# Nanobody variants against a glutaredoxin domain-containing protein from Dictyostelia

Target sequence: MDIKKSISSFIYGEETCFQVYGFKSCPYYQKAVSLGESLEKNHGNITVDIVPIDRNEWSDVLEQRTQDLGGKAVYHRTCPLVQEGCDVNARKFVGGYSDFLNEARKRKYKYERKKD

Starting nanobody (VHH), numbered sequentially along the chain: EVQLVESGGGLVQPGGSLRLSCAASGFPFSRRDMYWVRQAPGKGLEWVATIIYIGNETYYVDSVKGRFTISRDNAKKSLYLQMNSLRAEDTAVYYCARAIANYHGSPGNLDFLGYRGQGTLVTVSS

Nothing here was measured; all structures and binding effects are computational predictions.

## Tyr103Gln

The first variant swapped binder Tyr103, in CDR3, for glutamine. Its parent, the starting nanobody, could not be placed reliably on the target, so the tyrosine had no known partners. Predicted binding deteriorated. The variant's placement was also uncertain, and the swap was dropped.

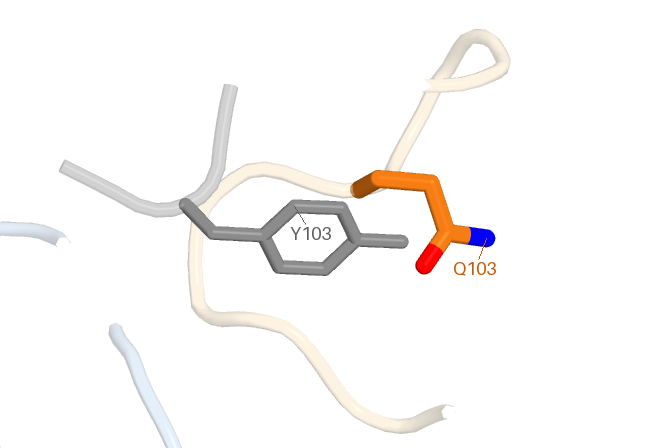
Tyr103Gln, parent overlaid on the variant's pose, with the old side chain gray and the new one orange; target residues, otherwise blue, are too distant to appear. Only one of the repeated predictions is pictured each time, with dashes for its possible hydrogen bonds; only those that persist from model to model count as bonds in the text.

## Tyr53His

In CDR2, binder Tyr53, with no established contacts, became the smaller, more polar histidine. The mutant showed diminished binding in the prediction. No dependable interface emerged to explain why, and tyrosine stayed.

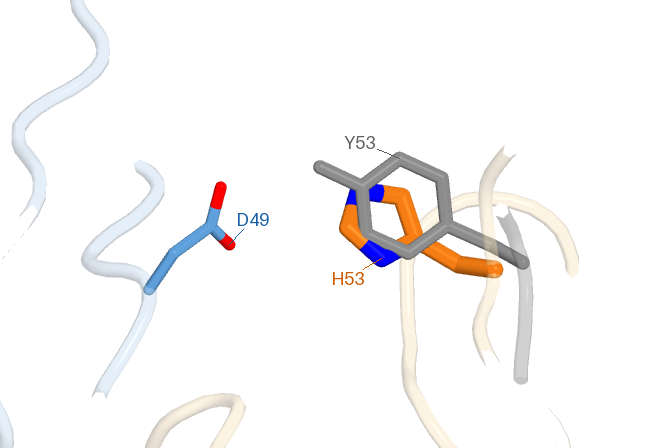
Tyr53His beside target Asp49.

## Arg31Leu, Ile100Arg and Ser106Glu

This variant removed a positive charge from CDR1 and added one charge of each sign to CDR3, all at positions with unknown partners. Predicted affinity declined from the parent. With the complex unresolved, no single swap could be blamed, and the set was discarded.

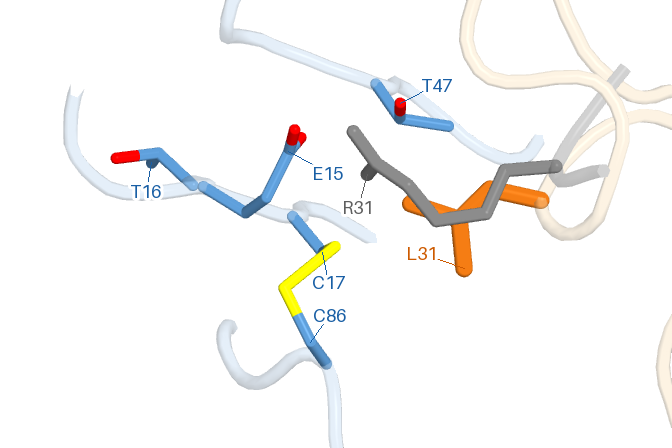
Arg31Leu with target Glu15, Thr16, Cys17, Thr47 and Cys86.

## Arg31Thr

Binder Arg31, its contacts undefined, was changed alone to the short, neutral threonine. Modelled binding deteriorated. The arginine's length or charge may have mattered, though no reliable pose showed how, and it was retained.

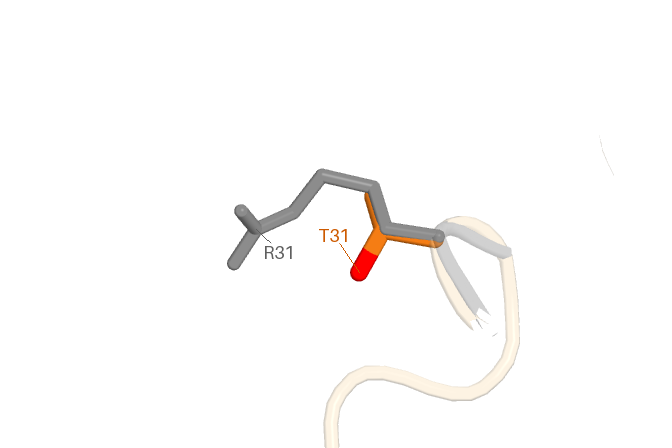
Arg31Thr, parent overlaid on the variant's pose, with no target residue in range.

## Ala101Arg, Asn102Gln and Tyr115Val

Three CDR3 residues without assigned contacts changed together: two grew longer and the third lost its aromatic ring. The mutant's predicted binding was diminished. Its docking was too uncertain to suggest a cause, and the parent stood.

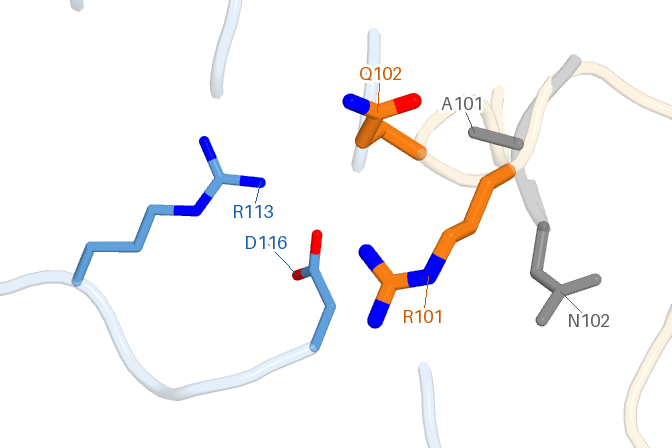
Asn102Gln and Ala101Arg near target Arg113 and Asp116, parent overlaid on the variant's pose.

## Ala101His

Binder Ala101, whose surroundings on the target were unknown, traded its methyl group for a ring-bearing side chain. Computed affinity fell below the parent's. Bulk may be unwelcome here, although no trustworthy structure backed that inference. Alanine stayed.

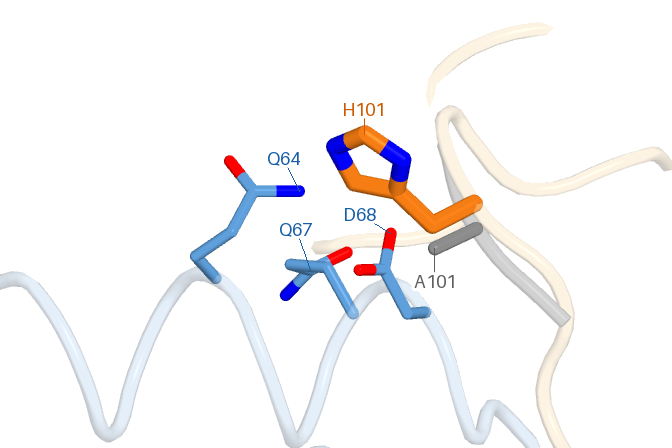
Ala101His near target Gln64, Gln67 and Asp68, parent overlaid on the variant's pose.

## His104Lys

A flexible, positively charged lysine replaced CDR3 His104, which had no identified partner. Binding was predicted to deteriorate. There were no credible contacts to interpret, and the swap was left behind.

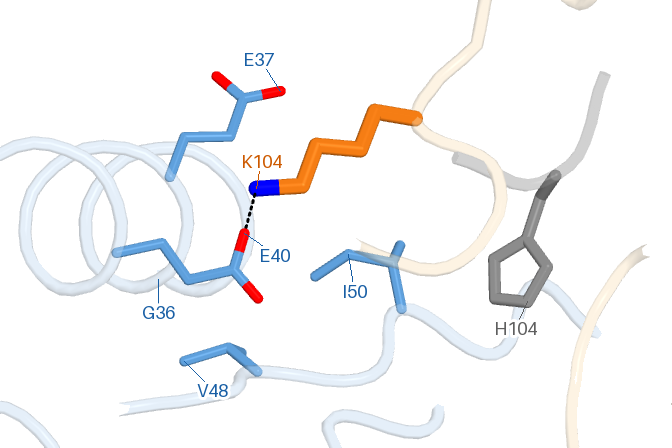
His104Lys near target Glu37, Glu40, Val48 and Ile50, parent overlaid on the variant's pose.

## Phe27Gly

This swap stripped the side chain from CDR1 Phe27, whose target contacts were undetermined. Modelled binding was diminished, so phenylalanine remained. The pose gave no explanation, but an aromatic residue here often supports the loop, and glycine may have loosened it.

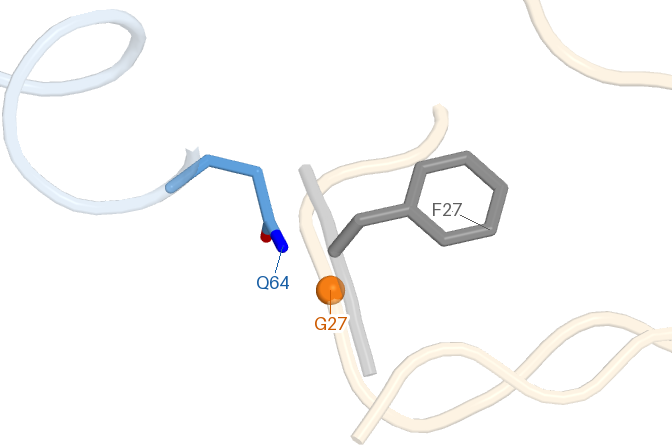
Phe27Gly near target Gln64, parent overlaid on the variant's pose.

## Arg31His, Ala101Arg and Tyr103Val

CDR1 lost an arginine, while CDR3 gained one and gave up a tyrosine. None of the original residues had known partners. Expected affinity declined from the parent. The variant found no clear seat on the target, leaving the cause open, and was dropped.

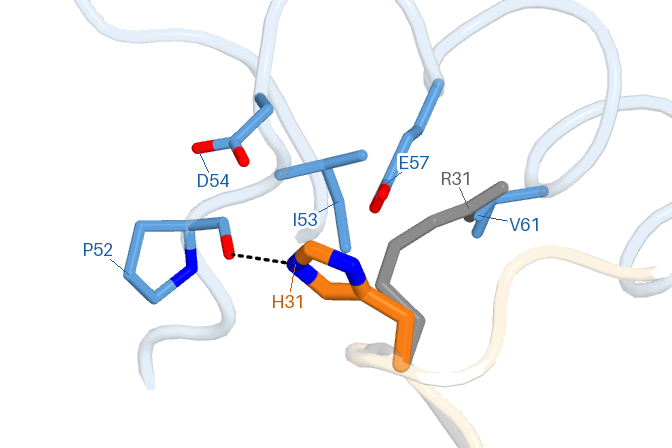
Arg31His near target Pro52, Ile53, Asp54, Glu57 and Val61, parent overlaid on the variant's pose.

## Asn102Trp

Binder Asn102, a small polar CDR3 residue with unassigned contacts, became a bulky tryptophan. Computed binding deteriorated. The uncertain model could not distinguish loss of the amide from crowding by the ring, and asparagine was kept.

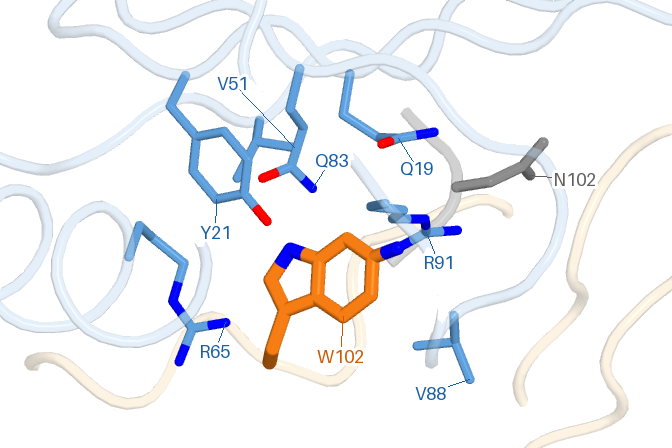
Asn102Trp near target residues including Gln19, Tyr21, Val51 and Arg65, parent overlaid on the variant's pose.

## Tyr53Asn

Binder Tyr53, still without a defined partner, became asparagine. Predicted binding was diminished, and the parent stood. Since histidine had also fared worse, tyrosine's larger ring or longer reach may have been useful, though neither variant gave contacts to confirm it.

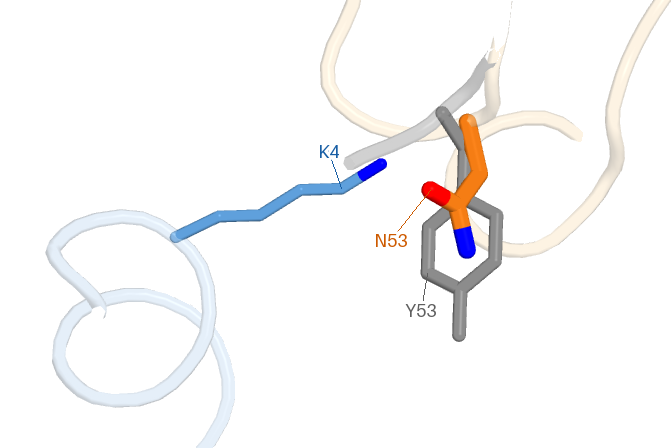
Tyr53Asn near target Lys4, parent overlaid on the variant's pose.

## Asn102Thr, Phe112Ser and Tyr115Thr

Small hydroxyl-bearing side chains replaced three CDR3 residues of unknown interface role, two of them aromatic. Predicted affinity fell short of the parent's. The binding mode remained unsettled and the effects inseparable, and none of the swaps was kept.

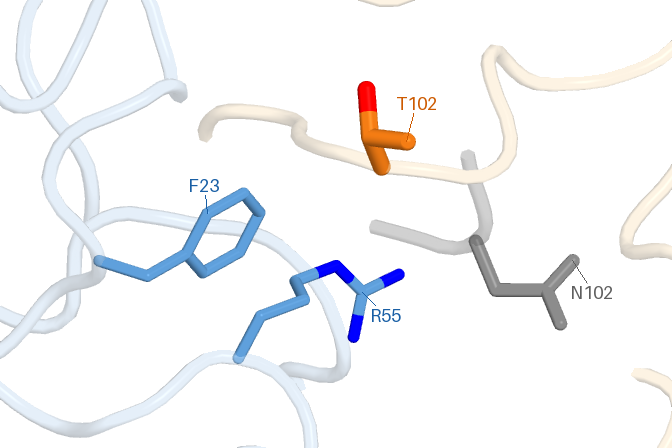
Asn102Thr near target Phe23 and Arg55, parent overlaid on the variant's pose.

## Pro28Thr, Arg32Lys and Leu110Ile

Two CDR1 swaps accompanied a conservative one in CDR3, all at positions lacking established contacts. Predicted binding improved greatly, and this variant became the parent.

The nanobody now had a defined pose. Binder Thr28 hydrogen-bonded to the main chain of target Gly44, in a loop, including a backbone-to-backbone bond. Binder Lys32 formed a salt bridge with target Glu40, on a helix, and a hydrogen bond to target Thr47, on a strand. Binder Ile110 made no consistent contact. Threonine offers a backbone NH and a hydroxyl that proline lacks, and lysine may fit between its two partners better than arginine's broad tip. The CDR1 pair therefore seemed the likelier cause, but no swap was tested alone.

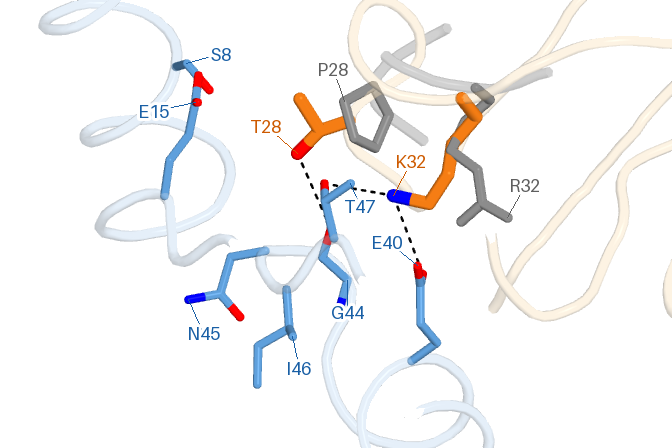
Pro28Thr and Arg32Lys with target residues including Glu15, Glu40, Gly44 and Thr47.

## Ile100Lys

In the new parent, CDR3 Ile100 rested against Glu37 and Lys41 of the target helix. With lysine in its place, modelled binding was diminished, and the swap was rejected.

Binder Lys100 still lay against target Glu37 but formed no salt bridge with it and lost the contact with target Lys41. Binder Ala101 also came away from target Glu40. Plausibly, the swap gave up hydrophobic packing for a charge that found no partner.

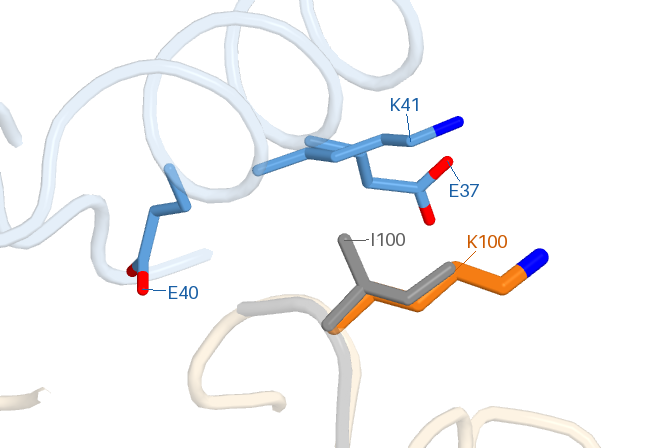
Ile100Lys with target Glu37, Glu40 and Lys41.

## Arg31Tyr, Lys32His and Asn102Leu

In the parent, binder Arg31 formed a salt bridge with target Glu15 and leaned on Thr47, while binder Lys32 engaged target Glu40 and Thr47. Binder Asn102 paired its backbone with target Val48 and Ile50, and both touched and hydrogen-bonded to Asp49. With all three swapped, predicted affinity declined steeply, and the parent was retained.

The variant could no longer be placed reliably. Tyrosine and histidine would be poor substitutes in the two salt bridges, and leucine's side chain cannot hydrogen-bond, but each swap's share of the loss was unknown.

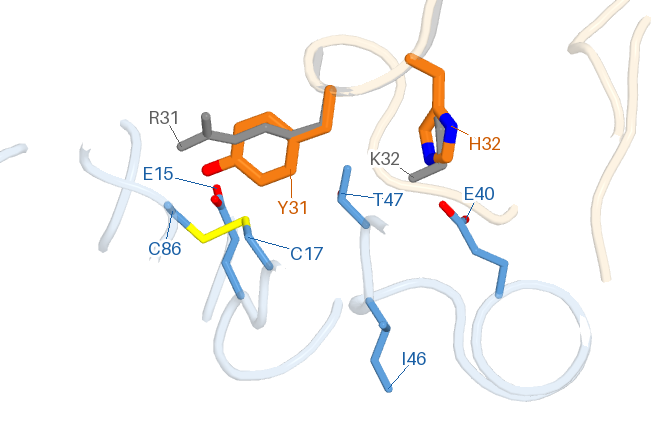
Arg31Tyr and Lys32His near target Glu15, Cys17, Glu40 and Thr47, variant overlaid on the parent's pose.

## Ile100Arg

Binder Ile100, lying against target Glu37 and Lys41, was swapped for arginine alone. Computed binding improved greatly, making this variant the parent.

Binder Arg100 kept the packing against target Glu37 and added a salt bridge to it. Binder Ala101 gained contact with target Ile50 and lost Glu40. The lysine variant had also lost the Glu40 and Lys41 contacts, so the difference probably lay in arginine's longer, forked side chain reaching the carboxylate, and perhaps in the new alanine packing. Ile100Arg had earlier been part of an unfavorable triple, but with other companions and a different parent.

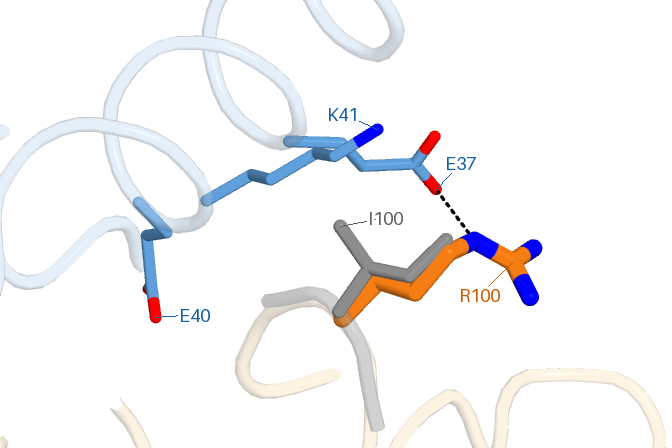
Ile100Arg with target Glu37, Glu40 and Lys41.

## Gly26Ala, Arg31Gly and Tyr103Trp

Binder Gly26, in CDR1, only grazed target Gly44. Binder Arg31 lay across target Glu15, Cys17, Thr47 and Cys86, pairing its charge with Glu15. Binder Tyr103 sat against target Glu37 and Ile50 and hydrogen-bonded to the glutamate. The triple mutant's predicted binding was sharply diminished, and it was discarded.

No dependable pose remained. Glycine could supply none of arginine's side-chain contacts, and tryptophan lacks tyrosine's hydroxyl. Either might account for the loss, and a contribution from the alanine could not be excluded.

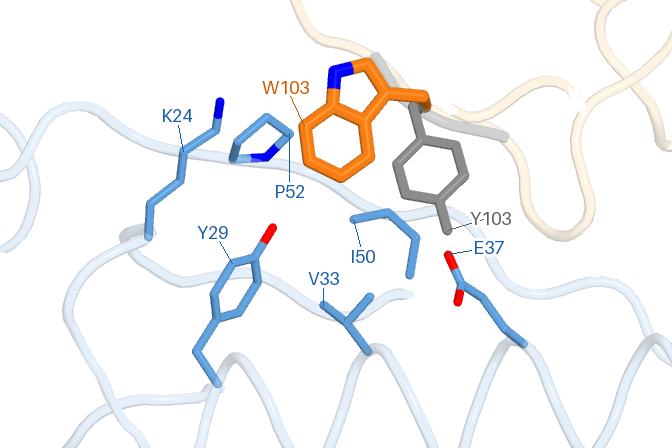
Tyr103Trp with target residues including Val33, Glu37, Ile50 and Pro52.

## Gly26Thr, Lys32Arg and Asn102Thr

Before these swaps, binder Gly26 brushed target Gly44, binder Lys32 linked target Glu40 and Thr47, and binder Asn102 bonded along target Val48, Asp49 and Ile50. Expected affinity dropped far below the parent's, and the swaps were not kept.

The placement again became uncertain. Arginine preserved the charge at position 32, but it had also been present in the poorly placed starting design, hinting that shape mattered there. The shorter, branched threonine at 102 might have disturbed pairing with the strand. Neither idea was tested separately.

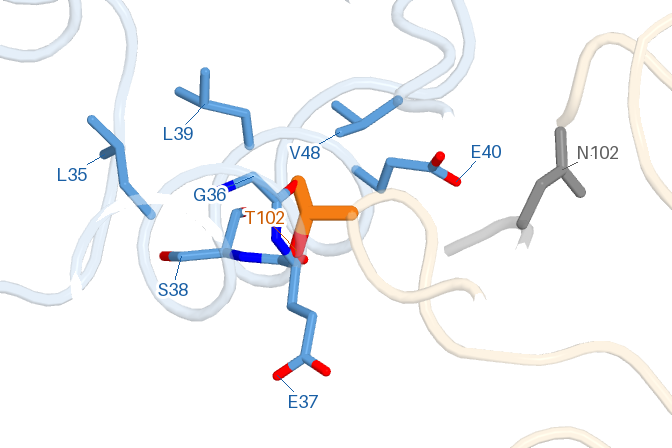
Asn102Thr near target Gly36, Glu37, Glu40 and Val48, variant overlaid on the parent's pose.

## The resulting design

The best design overall carried Pro28Thr, Arg32Lys, Ile100Arg and Leu110Ile. It was predicted to bind far better than the start, with moderate confidence in its modelled interface.

Final sequence: EVQLVESGGGLVQPGGSLRLSCAASGFTFSRKDMYWVRQAPGKGLEWVATIIYIGNETYYVDSVKGRFTISRDNAKKSLYLQMNSLRAEDTAVYYCARARANYHGSPGNIDFLGYRGQGTLVTVSS

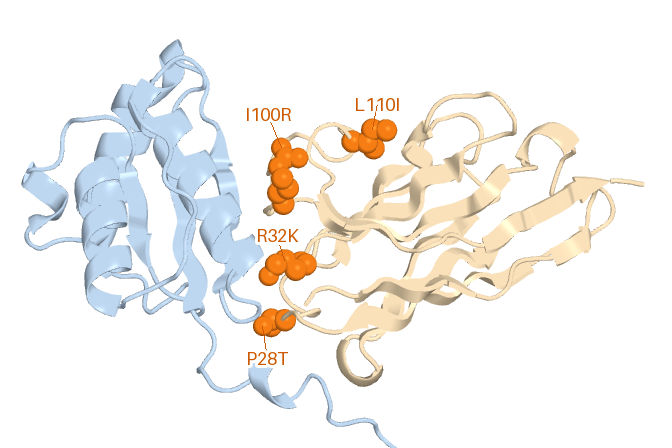
The whole complex, target pale blue and binder pale orange, with side chains that differ from the start as orange spheres.

## What this target wants from a binder

The predictions favored positive side chains matched to the target's glutamates: binder Arg31 to Glu15, Lys32 and Arg98 to Glu40, and Arg100 to Glu37. Charge alone was insufficient, since at position 100 arginine far outperformed isoleucine while lysine did worse.

They also favored a CDR3 running along the target strand at Val48 to Ile50. Binder Asn102 and His104 supplied backbone hydrogen bonds and, with Tyr53, bonded to target Asp49. The binder's small Ala101 fitted against target Val48 and Ile50, and its aromatic Tyr103 spanned target Glu37 and Ile50. In CDR1, Thr28 provided hydrogen bonds to target Gly44.

The predictions argued against bulk at binder position 101, smaller replacements for Phe27, Tyr53 or Tyr103, and replacing Arg31, Lys32, Asn102 or His104. These cautions are less firm than the comparison at position 100, because they rest on combined swaps or on variants whose placement was uncertain.